The surface covered by the binder lay along one helix of CheY, a two-component chemotaxis response regulator from Chitinophaga, and extended to the neighbouring loops and strand. It presented nonpolar side chains bordered by lysines and arginines.

Target sequence: MIKSILLIDDDADEISILNEAVEMAGSDSTCDWAEGAEKAYGVLRITKPDLILLDYNMPGADGLMCLTEIKKKKELQHIPVIMYSTCINFDMQREAMIKGAFRCIQKPASVYDLVKELKYLFAEV

Starting minibinder, 77 residues: QKSLDELVEEYYPLVLELLEDGKIFDMRIFNIYFSRIRQYLRKHIDDEEEIEEIMSEVWDIMMREFYKKQKEEEEEN

Here is the predicted structure of the unmutated complex.
């Protein structure tokens, strides 16, 4: 059962969109936000979310590096990490899946499409 | 703890059998089985780099067989 979600994304608008989508999906999951990889490492030292949404293309430290660092830690490596980006091609998907991503999702154009994706994810994890 | 060679002998035949049986017939199901293989390996292997080496090989094999199966189905139709 998914109770907590961590969004790792440098765009503050994304946490608002995620919170709306979670509410619309009928879930009482809580969403936390980390603006970039360094803040995410700080959050993950003190909390263990049930699901991580990780932006693939963050300035300064790409999401693939962040995924790799999360999967190296035994206390974190079992948390499903969803690569979440406006643009994901086949090579990006291959690399992320090999590095331990649970799924790669292109950011939906609407909050309603995000609700649909969240419902699939909640059923899969 | 199982060795890499033991895991390869155990997993690759299963992956090939699932592909040959047509149970992996779209990318969503492909990704589900790919993820299950990784979860199994993590139960036996602690070293993430070793897991990545195996999963890189597994991805290439599964993808090659996936496209081969799709081509065969197109030719039959």
């Amino acid at each position: 059962m998914i109770k907590s979600i961590l969004l790792i994304d440098d765009d503050a608008d994304e946490i608002s969109i995620l919170n709306e989508a979670v509410e619309m999906a009928g879930s009482d999951s809580t969403c936390d936000w980390a603006e970039g990889a360094e803040k995410a490492y700080g959050v993950l030292r003190i909390t263990k979310p049930d699901l991580i949404l990780l932006d693939y293309n963050m300035p300064g430290a790409d999401g693939l590096m962040c995924l790799t660092e999360i999967k190296k830690k035994k206390e974190l490596q079992h948390i499903p990490v969803i690569m979440y980006s406006t643009c994901i091609n086949f090579d990006m998907q291959r690399e992320a899946m090999i590095k331990g991503a649970f799924r790669c999702i292109q950011k939906p154009a609407s909050v309603y499409d995000l609700v649909k994706e969240l419902k699939y994810l909640f059923a899969e994890v | 703890q199982k060795s890499l060679d033991e895991l390869v002998e155990e997993y690759y035949p299963l992956v090939l059998e699932l592909l040959e049986d047509g149970k992996i017939f779209d990318m969503r199901i492909f990704n589900i089985y790919f993820s299950r293989i990784r979860q199994y390996l993590r139960k036996h292997i602690d070293d993430e780099e070793e897991i990545e080496e195996i999963m890189s090989e597994v991805w290439d094999i599964m993808m090659r067989e996936f496209y081969k199966k799709q081509k065969e189905e197109e030719e039959e139709n």

Nothing was measured experimentally; all structures and binding effects were computational predictions. Each candidate was made from, and compared with, the best design so far, termed the reference.

## Candidate 1

Predicted affinity for the p.Arg28Met/p.Asp60Asn variant went down. Met28 lay against target Glu124, whereas the arginine had only grazed target Arg103. Neutral Asn60 gave up a salt bridge to target Arg94, plausibly the costlier change, although neither was tested alone.

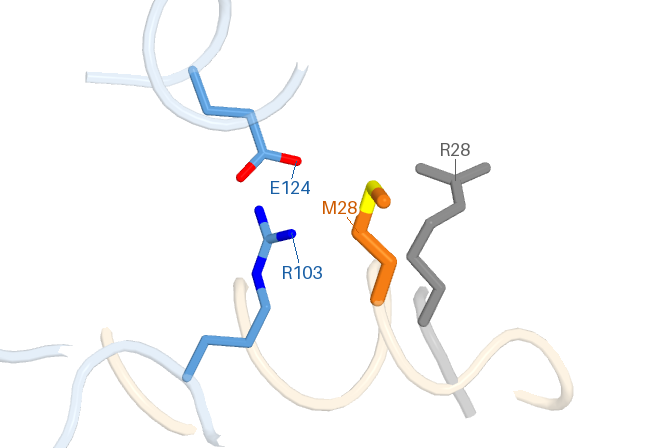
Substitution p.Arg28Met (old side chain gray, new orange) beside target Arg103 and Glu124 (blue). The close-ups each come from a single predicted structure, whose polar contacts are dashed; some don't hold up in repeat predictions, and the text doesn't count them.

## Candidate 2

The modelled complex with p.Ile32Val/p.Glu52Lys was less tight than the reference, still the starting design. No reliable pose emerged. Binder Glu52 had formed a salt bridge with target Lys99, so reversing its charge may have caused repulsion; Ile32 had scarcely touched the target.

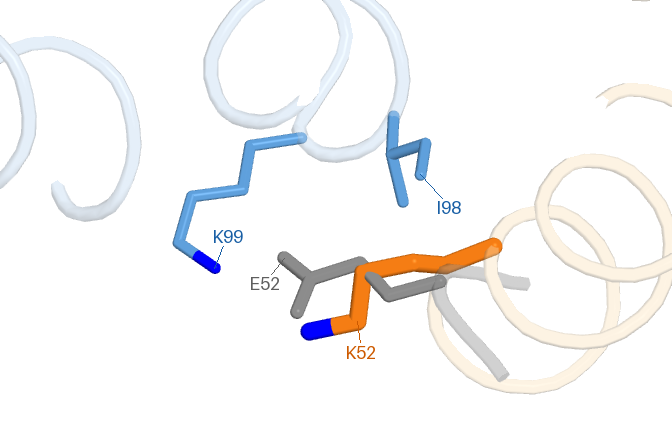
Substitution p.Glu52Lys with target Ile98 and Lys99.

## Candidate 3

Introduced into the binder, p.Asn31Asp/p.Ser56Ala improved predicted affinity, and both substitutions were carried forward. On helix 2, Asp31 still contacted target Met97 and now formed a salt bridge with Arg103. On helix 3, Ala56 traded a hydrogen bond to target Arg94 for nonpolar contact with Ile98. Binder Arg28 and Arg38 also gained hydrogen bonds, while Phe34 lost its packing on target Ile98. Either substitution could have supplied the benefit.

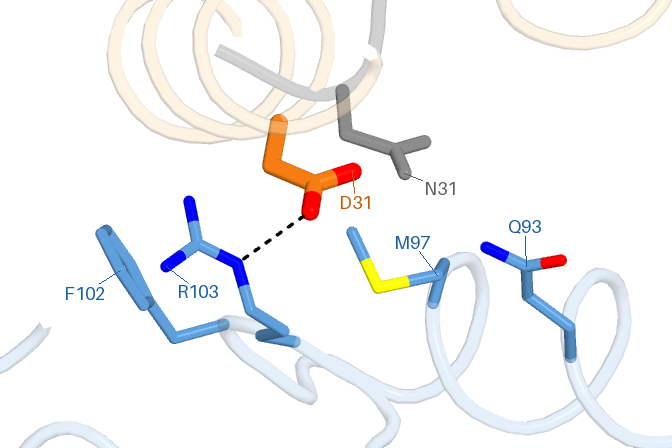
Substitution p.Asn31Asp with target Met97 and Arg103.

## Candidate 4

Versus the new reference, p.Glu52Gln/p.Trp59Tyr was predicted to bind far better, and it became the reference in turn. Gln52 stayed against target Ile98 and Lys99 but lost the salt bridge. Tyr59, also on helix 3, gave up the tryptophan's contact with target Phe90, remained on Arg94 and Met97, and hydrogen-bonded to Gln93. A smaller ring bearing a hydroxyl may have suited this partly polar patch, although the two substitutions were not separated.

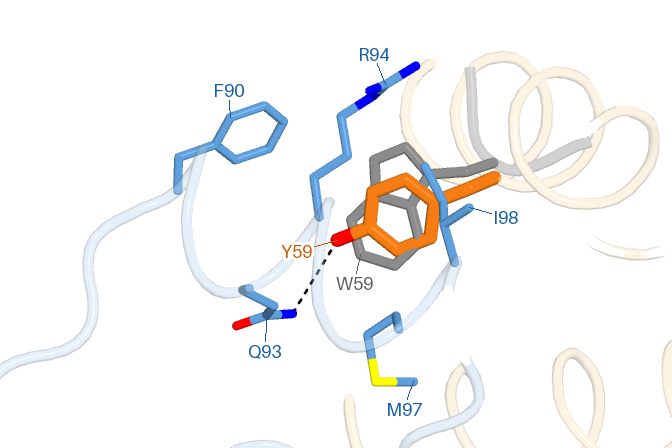
Substitution p.Trp59Tyr with target Phe90, Gln93, Arg94 and Met97.

## Candidate 5

Predicted affinity for p.Ile32Arg/p.Ser35Val fell sharply. Arg32 lost the isoleucine's packing against target Glu124, while Val35 met target Phe102 as serine had. Binder Arg28 sat near the like charge of target Arg103, and binder Tyr59 lost its hydrogen bond, suggesting a wider disturbance.

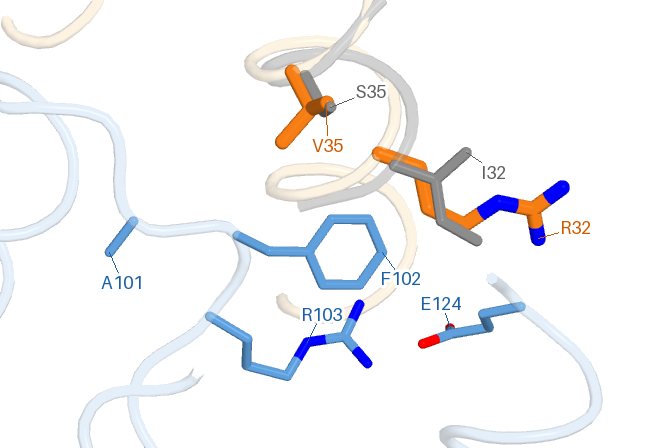
Substitutions p.Ile32Arg/p.Ser35Val with target Phe102, Arg103 and Glu124.

## Candidate 6

The complex with p.Ile32Arg/p.Met55Leu was predicted to be less tight than the reference. This time Arg32 formed a salt bridge with target Glu124, and binder Gln52 gained a hydrogen bond to target Lys99. Leu55, like methionine, only brushed target Ile98. These contacts did not explain the decline.

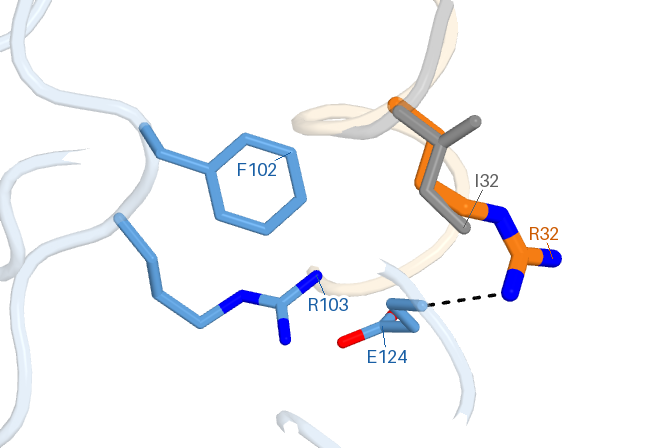
Substitution p.Ile32Arg with target Phe102, Arg103 and Glu124.

## Candidate 7

Placed in the binder, p.Met27Gln/p.Ser35Val severely compromised computed affinity. Position 27 remained barely in reach of target Gln93, and position 35 stayed on target Phe102, but binder Tyr59 again lost its hydrogen bond. Both Val35 candidates thus fared very poorly, hinting that a branched, nonpolar side chain fitted less well than serine.

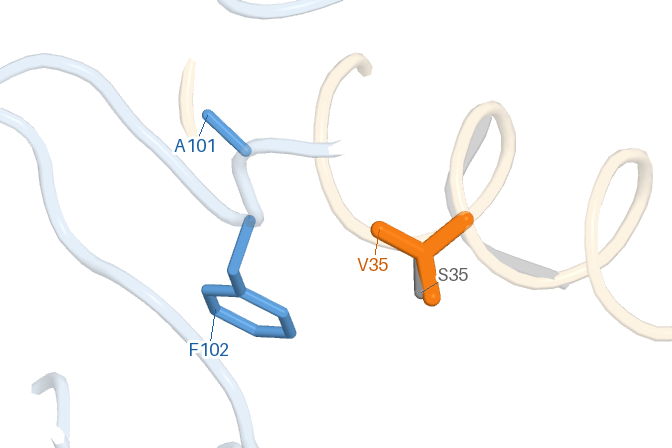
Substitution p.Ser35Val with target Ala101 and Phe102.

## Candidate 8

Versus the reference, p.Arg28Gln/p.Ala56Glu bound far worse in the prediction. Gln28 kept contact with target Arg103 and Tyr120 but lacked the backbone hydrogen bond to Arg103. Glu56 gained a salt bridge to target Arg94, which apparently could not offset this loss and that of the binder's Tyr59 hydrogen bond.

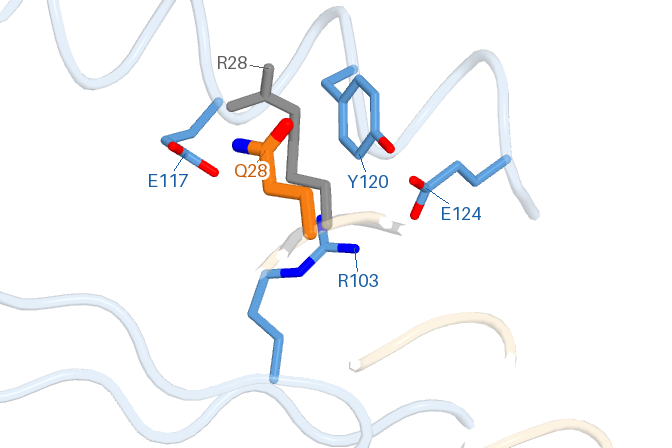
Substitution p.Arg28Gln with target Arg103 and Tyr120.

## Candidate 9

Predicted affinity for p.Arg42Lys/p.Tyr59Gln dropped steeply, and the binder could not be placed with confidence. Arg42 had rested on target Gln77, and lysine preserved its charge. Removing the ring that covered target Arg94 and Met97 therefore seemed the likelier cause.

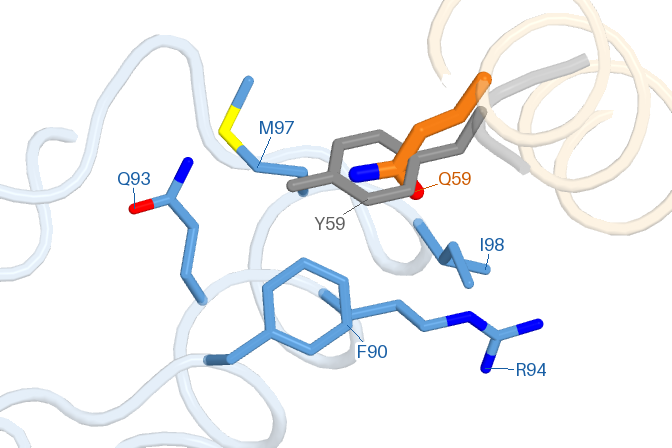
Substitution p.Tyr59Gln, overlaid on the reference pose, with target Gln93, Arg94 and Met97.

## Candidate 10

The computed complex with p.Arg38Lys/p.Ala56Lys was much less tight than the reference, and its geometry was uncertain. Binder Arg38 had hydrogen-bonded to the backbone of target Met97 and Ile98, an arrangement lysine might struggle to reproduce. Lys56 would also have brought bulk and positive charge near target Arg94.

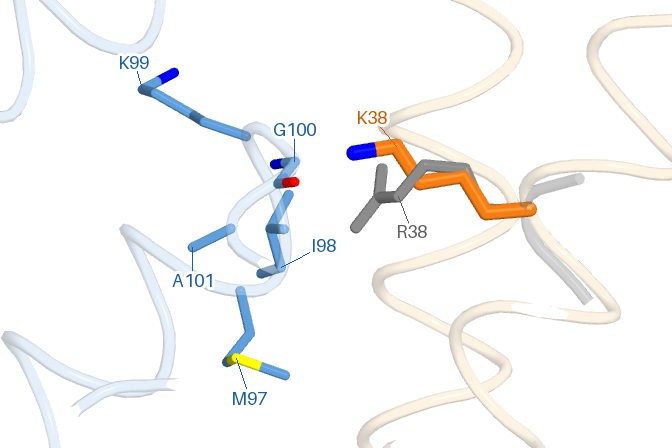
Substitution p.Arg38Lys, overlaid on the reference pose, with target Met97, Ile98 and Gly100.

## Candidate 11

Introducing p.Asp46Glu/p.Tyr59Val greatly compromised predicted affinity, leaving no dependable pose. Asp46, in a binder loop, had made a backbone hydrogen bond with target Lys74. Glutamate conserved its charge, whereas valine offered neither the ring nor the hydroxyl of Tyr59, again suggesting a need for the aromatic residue.

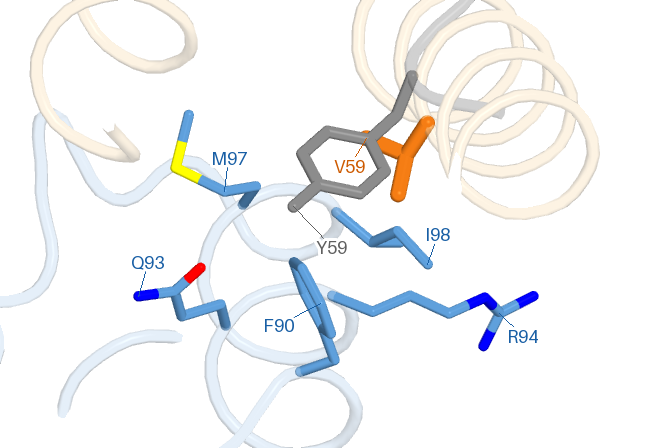
Substitution p.Tyr59Val with target Gln93, Arg94 and Met97.

## Candidate 12

Against the reference, p.Asp31Leu/p.Ala56Val was expected to bind far worse. Its placement was unresolved, but leucine could not have kept the salt bridge to target Arg103, and valine may have crowded target Ile98 where alanine had fitted.

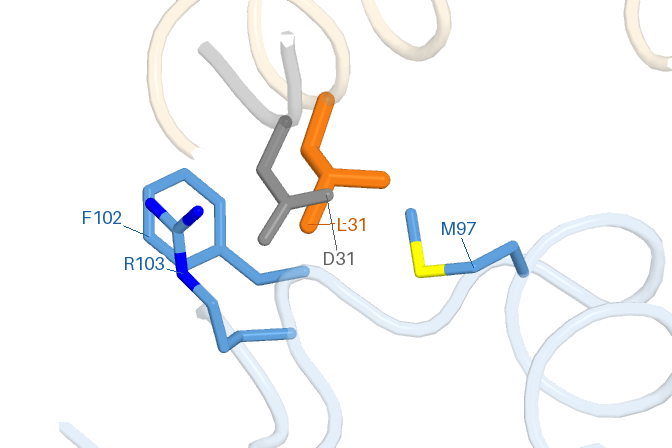
Substitution p.Asp31Leu with target Met97, Phe102 and Arg103.

## Candidate 13

Modelled affinity for p.Arg28Leu/p.Arg38Val went down markedly, with no trustworthy pose. The two helix 2 arginines had made hydrogen bonds at target Arg103 and at Met97 and Ile98, respectively. Shorter, nonpolar replacements presumably lacked their reach, and valine had no side-chain donor for the target backbone.

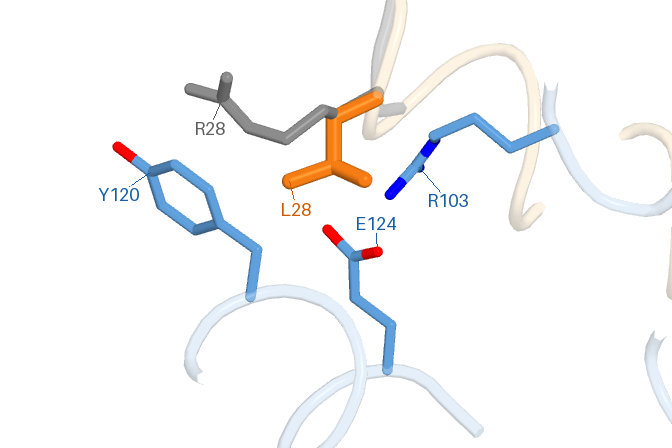
Substitution p.Arg28Leu, overlaid on the reference pose, with target Arg103 and Tyr120.

## Candidate 14

The predicted complex with p.Phe34Trp/p.Arg42Thr was far weaker than the reference. Trp34 retained contact with target Met97 and added a hydrogen bond to its backbone, while the shorter Thr42 hardly reached target Gln77. Binder Arg28 lost its hold on target Arg103, and binder Asp31 its packing on target Met97, perhaps because the larger ring displaced them.

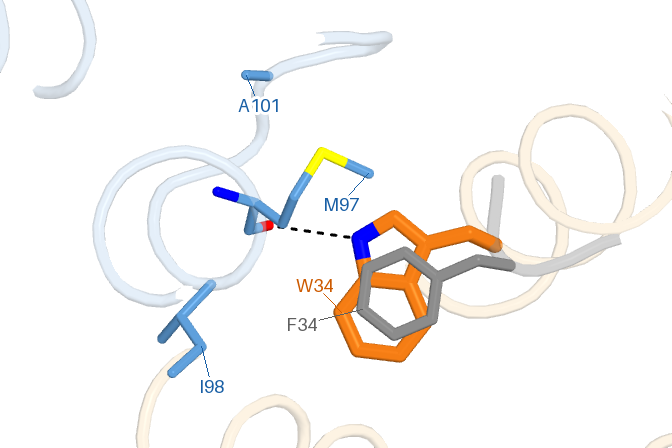
Substitution p.Phe34Trp with target Met97, Ile98 and Ala101.

## Candidate 15

Built into the binder, p.Arg28Lys/p.Phe34His gave a much poorer computed affinity and no convincing pose. Histidine offered target Met97 a more polar partner than phenylalanine, and lysine lacked arginine's flat guanidinium group near target Arg103 and Tyr120. Either change could have mattered.

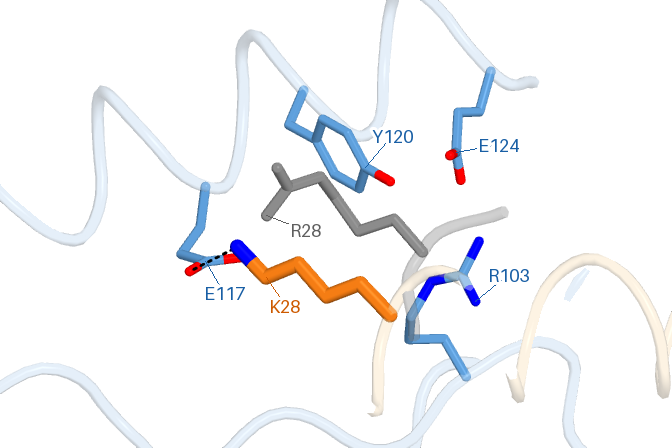
Substitution p.Arg28Lys with target Arg103, Tyr120 and Glu124.

## Candidate 16

Versus the reference, p.Met27Ser/p.Glu48Leu was predicted to bind worse. Both original residues had been peripheral. Ser27 lost a glancing contact with target Gln93, and Leu48 settled against target Lys72. Removing negative charge near several target lysines may have contributed, but the contacts gave no clear explanation.

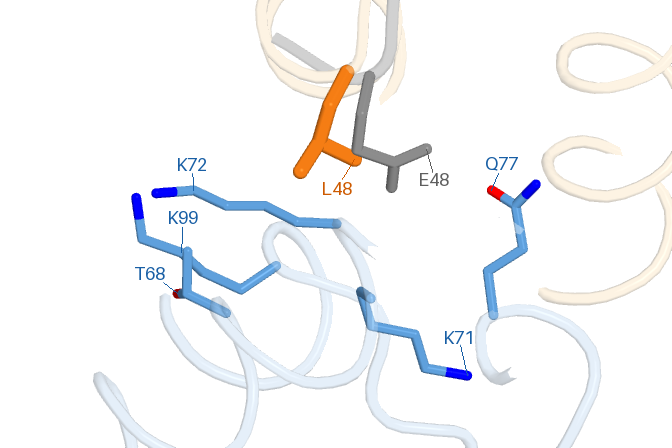
Substitution p.Glu48Leu with target Lys71, Lys72 and Lys99.

## Candidate 17

Predicted affinity for p.Asp46Leu/p.Gln52Arg decreased. Leu46 lost the loop's bond to target Lys74, and binder Tyr59 lost its bond to target Gln93. Arg52 still lay against target Ile98 and Lys99, where its positive charge, like that of Lys52 earlier, was possibly unfavorable.

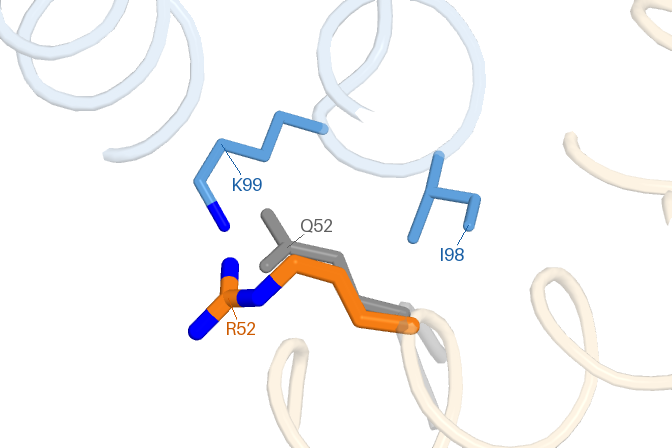
Substitution p.Gln52Arg with target Ile98 and Lys99.

## Candidate 18

The modelled complex with p.Asp31Tyr/p.Ala56Val held far less tightly than the reference. Tyr31 exchanged the salt bridge with target Arg103 for a hydrogen bond to target Gln93, which no longer bonded to binder Tyr59. Val56 kept contact with target Ile98, but was present in candidate 12 too and could have shared the blame.

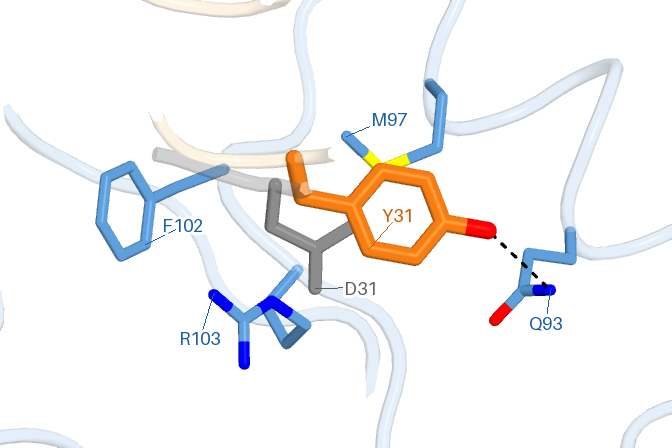
Substitution p.Asp31Tyr with target Gln93, Met97 and Arg103.

## Candidate 19

Introduced into the binder, p.Asp31Glu/p.Glu48Gln strongly compromised predicted affinity. Glu31 preserved the packing and the salt bridge with target Arg103, and Gln48 stayed peripheral, but binder Arg28 lost its backbone hydrogen bond. The longer acid may have shifted this region, although the contacts scarcely explained so large a loss.

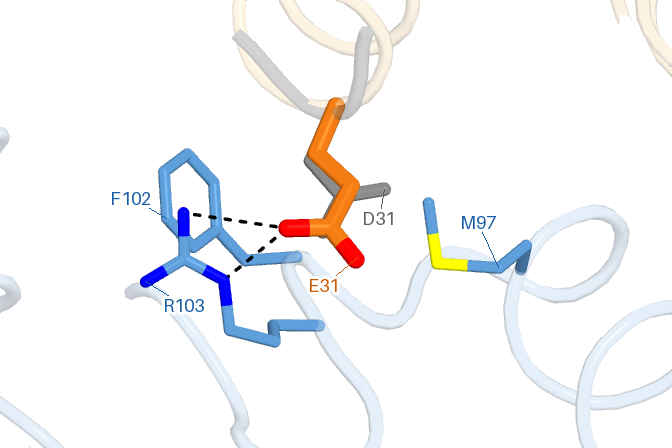
Substitution p.Asp31Glu with target Met97, Phe102 and Arg103.

## The resulting design

The best design was candidate 4, which carried p.Asn31Asp/p.Glu52Gln/p.Ser56Ala/p.Trp59Tyr and was predicted to bind far better than the start, with a confidently modelled interface.

Final sequence: QKSLDELVEEYYPLVLELLEDGKIFDMRIFDIYFSRIRQYLRKHIDDEEEIQEIMAEVYDIMMREFYKKQKEEEEEN

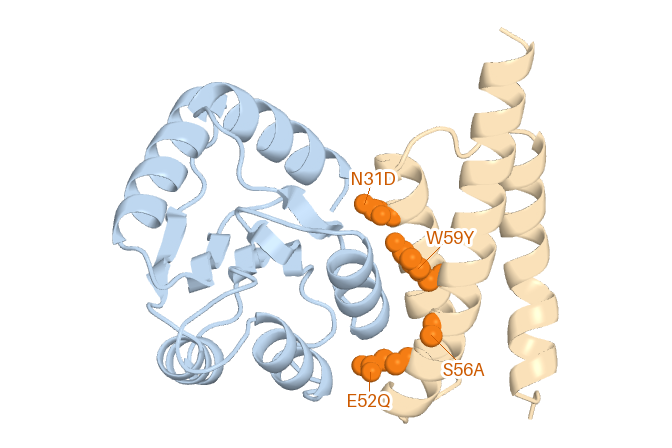
The final complex, with the target pale blue, the binder pale orange and the substituted side chains as orange spheres.

The predictions favored a binder that covered target Met97 and Ile98 with two helices and surrounded them with polar contacts. On helix 2, this meant a short acid at position 31 for target Arg103, phenylalanine at 34 against target Met97, and serine at 35 beside target Phe102. Arginine was preferred at 28, against target Arg103 and Tyr120, and at 38, where it bonded to the target backbone. On helix 3, the favored combination was neutral glutamine at 52, small alanine at 56 against target Ile98, tyrosine at 59 reaching target Gln93, and aspartate at 60 paired with target Arg94.

Because substitutions came in pairs, these individual preferences remained inferences. The predictions argued against positive charge at binder positions 32 and 52, larger side chains at 31, 34, 35 and 56, and loss of the ring at 59. They also disfavored new salt bridges or hydrogen bonds gained at the expense of those made by binder Arg28 and Tyr59.